# Fitting an antibody to a helical surface of RelE

A protein surface that mixes exposed hydrophobic side chains with charged ones poses a double problem: a binder must shield the first kind from water without stranding the second. The target here, the addiction module toxin RelE from the DPANN group, offered such a site, with phenylalanines and isoleucines on a largely helical face edged by polar residues. The binder was an antibody Fv. Because the structures were computed, every effect on binding described here is a prediction rather than a measurement.

Target sequence: MKKYKVFRSIGFQEEIAKYDKSIQDRVDKIEDKLVDNPEYGNPLGAKWFRESRFENYRIYFLIYEELDAIYIVAISGKKDQQKTINTIKIFLEFFRDEIEKLVRENSSQDEES

Starting design: VH: EVQLVESGGGLVQPGGSLRLSCAASGFTIEYLYMNWVRQAPGKGLEWVGEIETEDNGYTTHYAESVKGRFTISRDDSKNSLYLQMNSLKTEDTAVYYCARKGGGGTPFLKQLLDLIPWGQGTTVTVSS VL: DIVMTQTPLSLSVTPGQPASISCKSSQSLLNDDGDTQLNWVLQKPGQSPQRLIYEVSNRVSGVPDRFSGSGSGTDFTLKISRVEAEDVGVYYCMQSDDLWTFGQGTKLEIK

In silico complex, binder last:
């Protein structure tokens, strides 16, 4: 069973940093589950676009099977779910470009020393 | 790169017609309301019209000065917005810009929407 | 139709000095969910309009923090704490709550 590497968008990282420690810890645990089970959570119209729910929050992630990568791109409350889904879909090409760069950079770092 | 590019401007006689295009790249317009704005030489910005998304039936709205003469359409599969201009008047002489409206969700996603600039504009000249 | 009125229509500022532009709407821009769709747009000489401020006070990414927006209801203000040469151009307020309406524009020049 191949393992996925989980990445965070810069925007998600900045937003999650504003939450208290307990929320950040929950996100860390969800990321750990995604490494072994990329289909954790609920699909949002496609198998490669999913959410994971906790409390009144959702984190949104994209699965790039060909890159063995998962990209967490947003966190929202329930009220903003549809707007968040729609805006992520607006920027799928943008997120694809970002994750490709991140995967390349990560491979280069793994090869140091 | 994220951009909007207008095209199709030119010189046309009063009473003539012209069709403008706006092509989006680096993002998709499918879930965005799209707008046309114009600027006559030496004048300020003037809203021309808006087209809503498929979910809202592609509803269109127009400034009174162009209503009945201009038609906004979109082709989401081509990621493009159009402005059909009929019965052109000299007062329609302007640079025409396309711009997005809408999108949102979280603060981060709003910042991503900031990456979508106005287009560079296309010039329409209505003259005898 | 919502009318947006800007003052002044022209502003000449010594570099390093502050500038302030007022925008008044003919009706309240506070919508039902508490959001105020009041935006500021800058058009530099020879360029397309560029977004500066959205929802009254939020700077678009890349806009320097010397720009600030404030206001509520019908009265809104754009301030530049220290004008620089690159700030020259025409500033428009616009509402985007009920379609779009632009103010007349304020031309900012360096003295």
């Amino acid at each position: 069973m191949k393992k996925y590497k989980v990445f965070r968008s810069i925007g998600f990282q900045e937003e999650i940093a504003k939450y208290d420690k307990s929320i950040q810890d929950r996100v860390d645990k969800i990321e750990d589950k995604l490494v072994d089970n990329p289909e954790y959570g609920n699909p949002l119209g496609a198998k490669w676009f999913r959410e994971s729910r906790f409390e009144n929050y959702r984190i949104y992630f994209l699965i790039y099977e060909e890159l063995d990568a998962i990209y967490i791109v947003a966190i929202s409350g329930k009220k903003d779910q549809q707007k968040t889904i729609n805006t992520i879909k607006i920027f799928l090409e943008f997120f694809r470009d970002e994750i490709e760069k991140l995967v390349r950079e990560n491979s280069s770092q793994d090869e140091e020393s | 790169e994220v951009q909007l590019v207008e095209s199709g401007g030119g010189l046309v006689q009063p009473g003539g017609s012209l069709r403008l295009s706006c092509a989006a790249s680096g993002f998709t317009i499918e879930y965005l309301y799209m707008n046309w704005v114009r600027q006559a030489p030496g004048k300020g910005l003037e809203w021309v019209g808006e087209i809503e998304t498929e979910d809202n039936g592609y509803t269109t709205h127009y400034a009174e000065s162009v209503k009945g003469r201009f038609t906004i359409s979109r082709d989401d599969s081509k990621n493009s917005l159009y402005l059909q201009m009929n019965s052109l008047k000299t007062e329609d002489t302007a640079v025409y810009y396309c711009a997005r409206k809408g999108g949102g969700g979280t603060p981060f996603l709003k910042q991503l929407l900031d990456l979508i600039p106005w287009g560079q504009g296309t010039t329409v000249t209505v003259s005898s | 139709d919502i009318v947006m009125t800007q003052t002044p229509l022209s502003l000449s500022v010594t570099p390093g000095q502050p500038a302030s532009i007022s925008c008044k709407s003919s009706q309240s821009l506070l919508n039902d969910d508490g959001d105020t769709q009041l935006n500021w747009v800058l058009q530099k000489p020879g360029q397309s309009p560029q977004r500066l401020i959205y929802e009254v006070s939020n700077r678009v990414s890349g806009v320097p923090d010397r720009f600030s927006g404030s206001g509520s209801g019908t009265d809104f203000t754009l301030k530049i704490s220290r004008v620089e040469a690159e700030d020259v151009g025409v500033y428009y307020c616009m509402q985007s709550d009920d379609l779009w309406t632009f103010g007349q524009g304020t031309k900012l020049e360096i003295k």

Residues were numbered sequentially along each chain, without an antibody numbering scheme. In the starting model, heavy-chain F27, Y31 and L32 of CDR-H1 gathered around target I90. In CDR-H3, heavy-chain L112, L113, L115 and I116 covered the patch formed by target F91, F94 and F95, while heavy-chain T106 and F108 reached target E15. Each mutant was made from, and compared with, the best design so far, called the baseline.

## Mutant 1: heavy-chain F27I and I116M

Heavy-chain F27I with I116M was predicted to be strongly deleterious. In the baseline, heavy-chain F27 rested against target I90 and F91, and heavy-chain I116 also touched F91. The mutant could not be placed reliably on the target. Both replacements were hydrophobic, which suggested that shape mattered too, although neither could be blamed individually. The starting design remained the baseline.

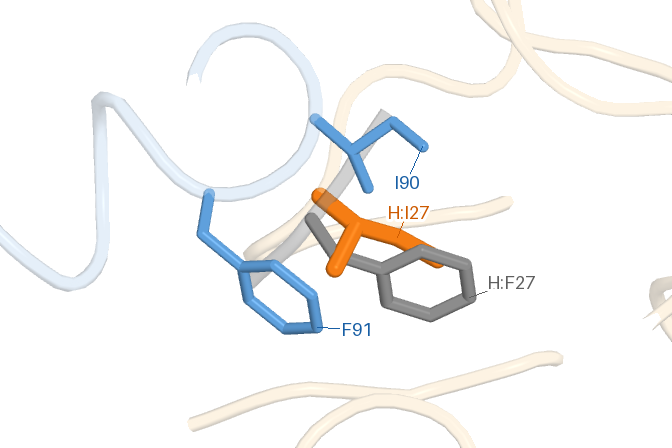
Heavy-chain F27I is shown near target I90 and F91, with the old side chain in gray, the new one in orange and target residues in blue. Only one of the repeated predictions is pictured each time, with dashes for its possible hydrogen bonds; the text goes by what most predictions agree on, which may be fewer bonds.

## Mutant 2: heavy-chain Y31M and L115I

The predicted effect of heavy-chain Y31M and L115I was neutral. Methionine lay against target N86, K89 and I90, just as tyrosine had. Heavy-chain I115 kept the leucine's contact with target F94 and added F91, while heavy-chain F108 lost touch with target F95. The interface apparently tolerated this pair of nonpolar substitutes, but neither was carried forward.

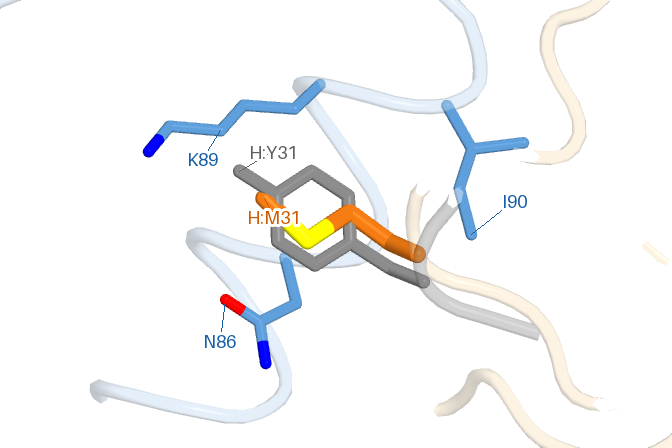
Heavy-chain Y31M appears beside target N86, K89 and I90.

## Mutant 3: heavy-chain L113T and I116L

Combining heavy-chain L113T and I116L was predicted to be severely deleterious. Both original side chains had met target F91, with heavy-chain L113 also touching target T87, and the mutant gave no dependable model of the complex. Threonine is smaller and more polar than leucine, and leucine branches farther from the backbone than isoleucine. Either change might have spoiled the fit around the aromatic ring. Both were discarded.

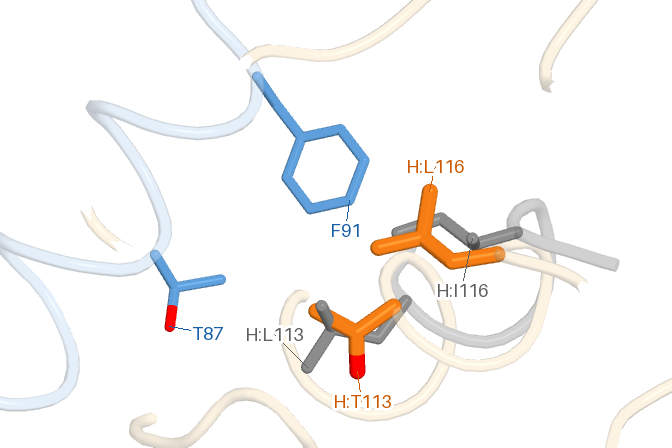
Heavy-chain L113T and I116L are drawn with target T87 and F91.

## Mutant 4: heavy-chain G103P and light-chain S96T

Heavy-chain G103P with light-chain S96T was predicted to be beneficial, and both entered the baseline. The glycine had only grazed target T87, whereas proline settled against target I90. Light-chain position 96 made no persistent contact before or after.

Nearby, heavy-chain T106 moved from target S76 to D80, heavy-chain F108 reached target A74, and hydrogen bonds from the CDR-H3 backbone to target T87 and E15 were lost. Proline adds nonpolar surface and restricts a loop's motion, a plausible advantage here, but its contribution was not separated from that of the light-chain mutation.

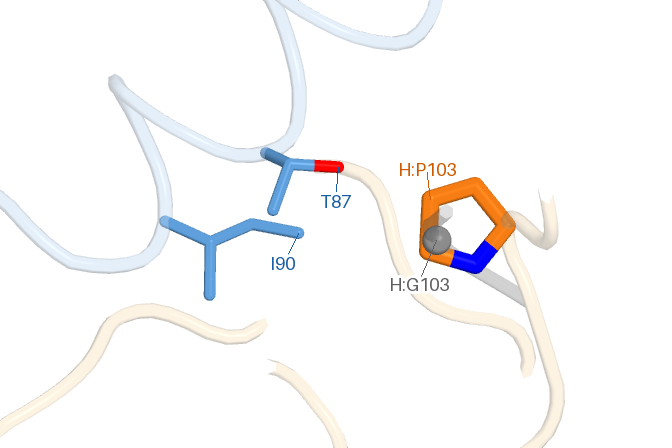
Heavy-chain G103P is shown with target T87 and I90.

## Mutant 5: heavy-chain G104P and L113W

For heavy-chain G104P and L113W, the prediction was strongly deleterious. Proline, like the glycine before it, merely brushed target K83. Tryptophan touched target T87 and I90, giving up the leucine's contact with F91. The antibody shifted, making some new contacts but separating heavy-chain Y31 from target N86 and heavy-chain P103 from target I90. Either the large ring or a second consecutive proline could have displaced the loop. The baseline stood.

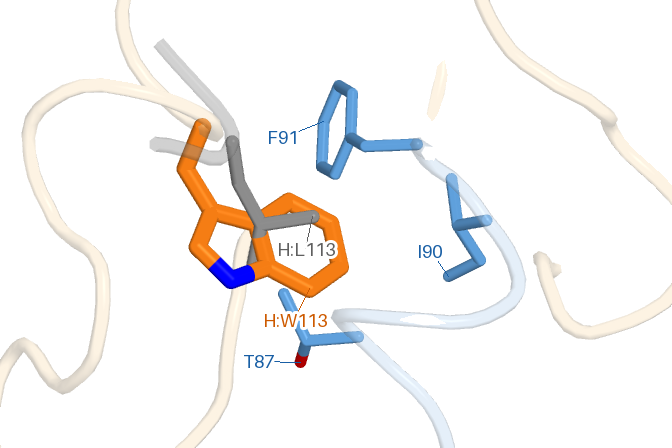
Heavy-chain L113W appears alongside target T87, I90 and F91.

## Mutant 6: heavy-chain I116Y

On its own, heavy-chain I116Y was predicted to be highly deleterious and was rejected. Isoleucine had leaned on target F91, but with tyrosine no clear binding arrangement emerged. An aromatic target residue does not necessarily call for an aromatic partner: the longer, hydroxyl-tipped ring probably fitted poorly in a space suited to isoleucine.

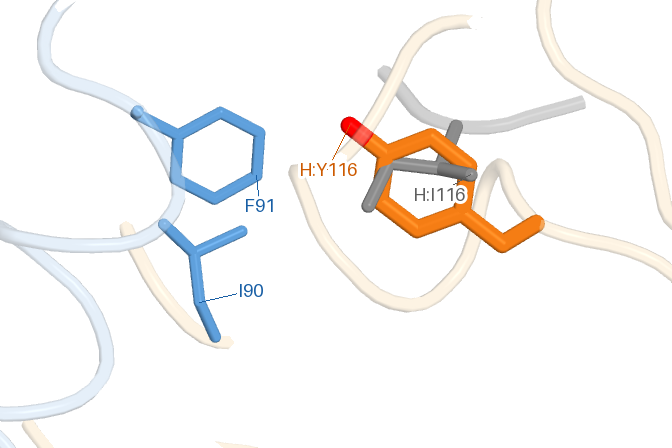
Heavy-chain I116Y is drawn near target I90 and F91.

## Mutant 7: heavy-chain L32F and T106N

Together, heavy-chain L32F and T106N were predicted to be strongly deleterious. The leucine had contacted target I90 and the threonine target D80, but the mutant's position was too uncertain to assign contacts. Phenylalanine may have crowded target I90, or asparagine may have packed less well than threonine, whose methyl group it lacks. Neither mutation was kept.

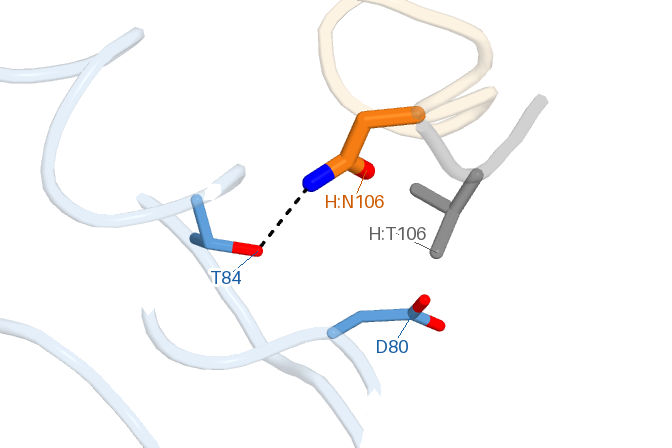
Heavy-chain T106N is shown with target D80 and T84.

## Mutant 8: heavy-chain L112F

Heavy-chain L112F had a severely deleterious predicted effect. Leucine had nestled among target T87, F91 and F95, and its replacement left no trustworthy model of the complex. Since this lone mutation preserved hydrophobicity, the likely difficulty was the size and flatness of the ring. Leucine stayed.

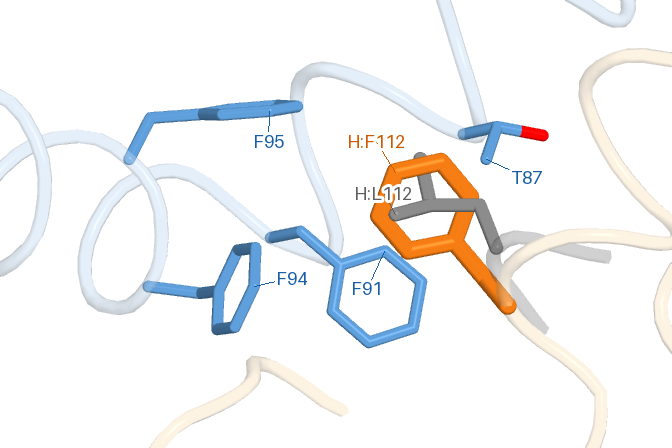
Heavy-chain L112F appears among target T87, F91, F94 and F95.

## Mutant 9: heavy-chain Y31L

On its own, heavy-chain Y31L was predicted to be beneficial and was adopted. Leucine retained contact with target N86 and I90 but gave up the tyrosine's reach to K89. The backbone of heavy-chain G26 gained a hydrogen bond to target E93, while heavy-chain P103 lost contact with target I90. In this background, the smaller side chain may have let CDR-H1 settle more favorably.

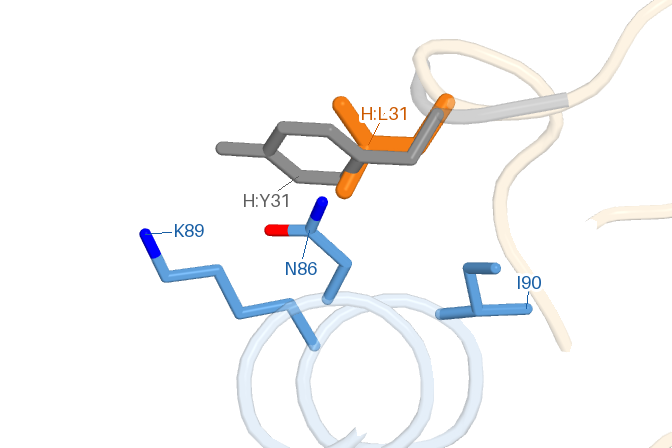
Heavy-chain Y31L is drawn beside target N86, K89 and I90.

## Mutant 10: heavy-chain L31N, T106R and L113F

The combination of heavy-chain L31N, T106R and L113F was predicted to be highly deleterious. The replaced residues had touched, in turn, target N86 and I90, target D80, and target T87 and F91. Arginine can pair with aspartate, but there was no reliable structure to support such a salt bridge. Added polarity beside target I90 or added bulk at the other positions could each have contributed. The baseline was unchanged.

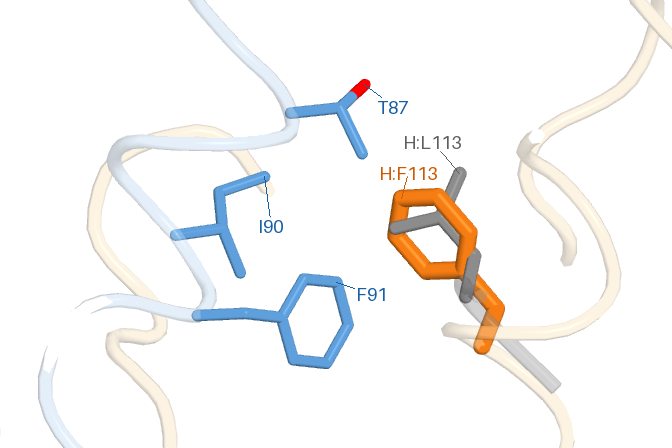
Heavy-chain L113F is shown near target T87, I90 and F91.

## Mutant 11: heavy-chain F27V, T106F and F108L

Heavy-chain F27V, T106F and F108L were jointly predicted to be strongly deleterious and were dropped. Heavy-chain F27 had covered target I90 and F91, heavy-chain T106 had met target D80, and heavy-chain F108 had lain against target G11, F12, E15 and A74. The mutant found no convincing orientation. Removing rings may have left gaps while adding one caused crowding, but these effects could not be separated.

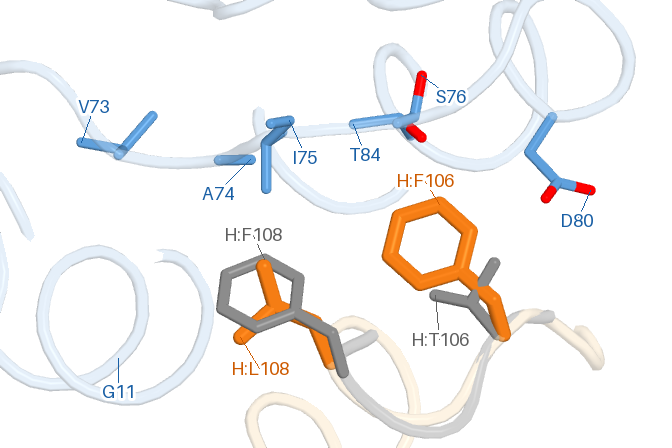
Heavy-chain F108L and T106F appear with target residues including G11, A74, S76 and D80.

## Mutant 12: heavy-chain F108Y and L112D

Pairing heavy-chain F108Y with L112D was predicted to be severely deleterious. The complex became too uncertain to interpret. Aspartate introduced a charge where leucine had met target T87, F91 and F95, and burying an unpaired charge is costly. That was a plausible cause, although the hydroxyl added to the ring that had faced target G11 and A74 might also have interfered. Neither mutation was retained.

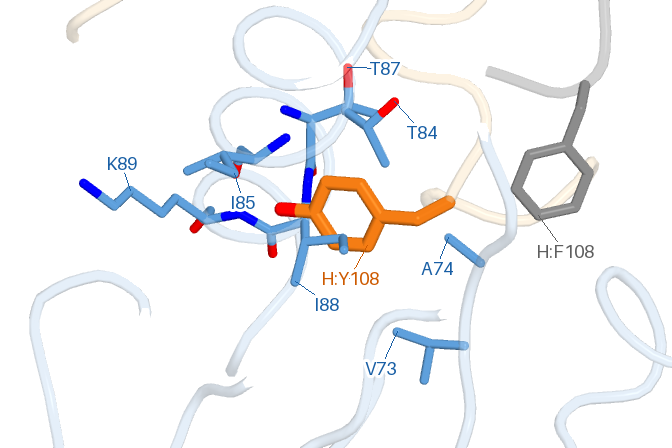
Heavy-chain F108Y is overlaid on the earlier design's pose, with target residues including V73, A74, T84 and I88.

## Mutant 13: heavy-chain F108W

The single mutation heavy-chain F108W was predicted to be deleterious. Tryptophan kept contact with target G11 and formed a hydrogen bond to the backbone of target V73, but lost the phenylalanine's contacts with target F12, E15 and A74. Elsewhere, packing was both gained and lost, and the bond between heavy-chain G26 and target E93 disappeared. The gains apparently did not repay the losses in this background, and the baseline stood.

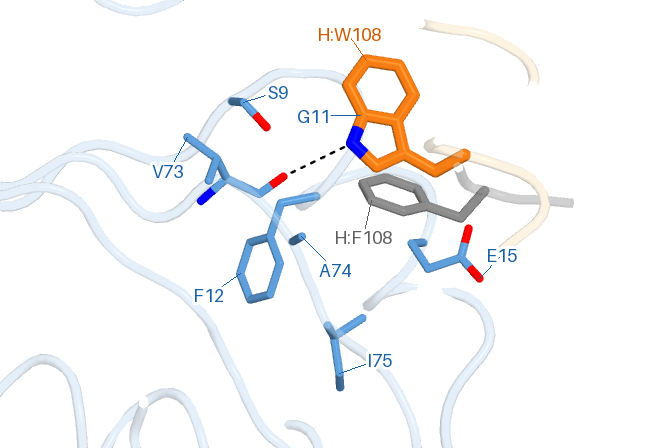
Heavy-chain F108W is drawn with target residues including G11, F12, E15, V73 and A74.

## Mutant 14: heavy-chain L31Y, F108W and D114Q

Heavy-chain L31Y, F108W and D114Q were jointly predicted to be beneficial, and all three were carried forward. The restored tyrosine again reached target K89 as well as N86 and I90. Tryptophan lacked the phenylalanine's contacts with target F12 and A74, but lay against G11 and E15, with its backbone hydrogen-bonded to the latter. Heavy-chain P103 gained target N86 and I90, and the heavy-chain G104 backbone bonded to target T87 again, although some heavy-chain contacts with target D80, K83 and E93 were lost.

Heavy-chain position 114 made no lasting target contact as either residue. Removing its charge might have altered the loop, but no mutant tested this alone. The contacts did not fully explain the reversal: tyrosine and tryptophan had each been the poorer choice in a single comparison, so their value apparently depended on context.

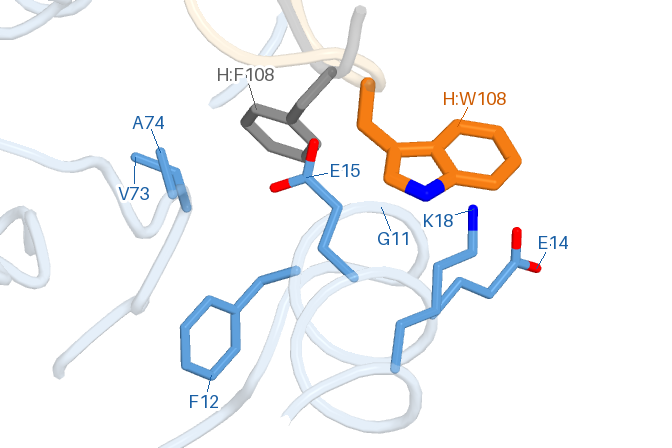
Heavy-chain F108W is shown with target residues including G11, E14, E15 and K18.

## Mutant 15: heavy-chain L112W

For heavy-chain L112W, the predicted effect was strongly deleterious. Tryptophan touched target F91, F94 and F95, as leucine had. However, hydrogen bonds from heavy-chain G104 to target T87 and from heavy-chain T106 to target E15 were lost, as was contact between heavy-chain P103 and target N86. Although heavy-chain W108 gained target A74, the extra bulk probably disturbed the seating of the loop. Leucine was kept.

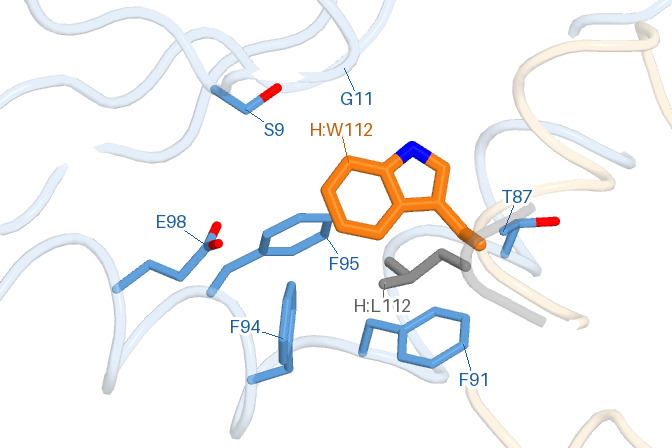
Heavy-chain L112W appears with target residues including T87, F91, F94 and F95.

## The resulting design

Mutant 14 was the best of the series, predicted to be far better than the starting design, with a confidently modeled interface. It differed from the start by heavy-chain G103P, F108W and D114Q and light-chain S96T.

Final design: VH: EVQLVESGGGLVQPGGSLRLSCAASGFTIEYLYMNWVRQAPGKGLEWVGEIETEDNGYTTHYAESVKGRFTISRDDSKNSLYLQMNSLKTEDTAVYYCARKGPGGTPWLKQLLQLIPWGQGTTVTVSS VL: DIVMTQTPLSLSVTPGQPASISCKSSQSLLNDDGDTQLNWVLQKPGQSPQRLIYEVSNRVSGVPDRFSGSGSGTDFTLKISRVEAEDVGVYYCMQTDDLWTFGQGTKLEIK

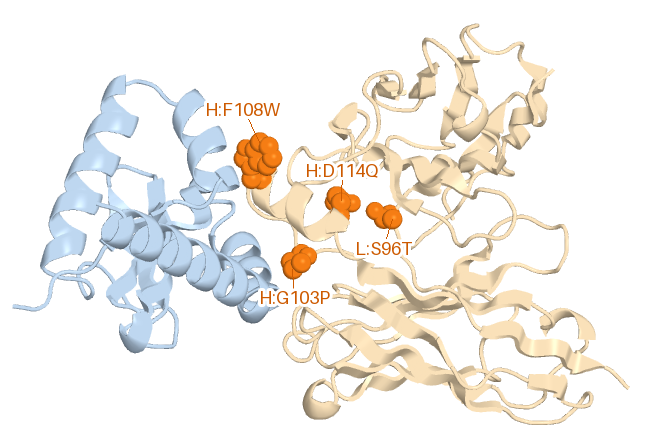
The final complex is shown with the target in pale blue, the binder in pale orange and the side chains that differ from the start as orange spheres.

## What the predictions favored

The models favored closely fitted hydrophobic cover for target I90, F91, F94 and F95. Heavy-chain F27 supplied an aromatic ring, and heavy-chain L32, L112, L113, L115 and I116 supplied aliphatic side chains. The evidence was clearest for heavy-chain L112 and I116, since the others were changed only in combinations. Heavy-chain position 31 accommodated tyrosine, leucine or methionine.

Around this core, the best design used proline at heavy-chain 103, glycine at 104, threonine at 106 and an aromatic residue at 108, where tryptophan was favored only with its accompanying mutations. Hydrogen bonds engaged target E15, T87 and the I90 backbone, and light-chain D33 formed a salt bridge with target K83.

The predictions argued most directly against aromatic bulk at heavy-chain 112 and 116. More tentatively, they disfavored shrinking heavy-chain F27, replacing heavy-chain L113 with a polar or aromatic residue, and placing a charge against the target's phenylalanines.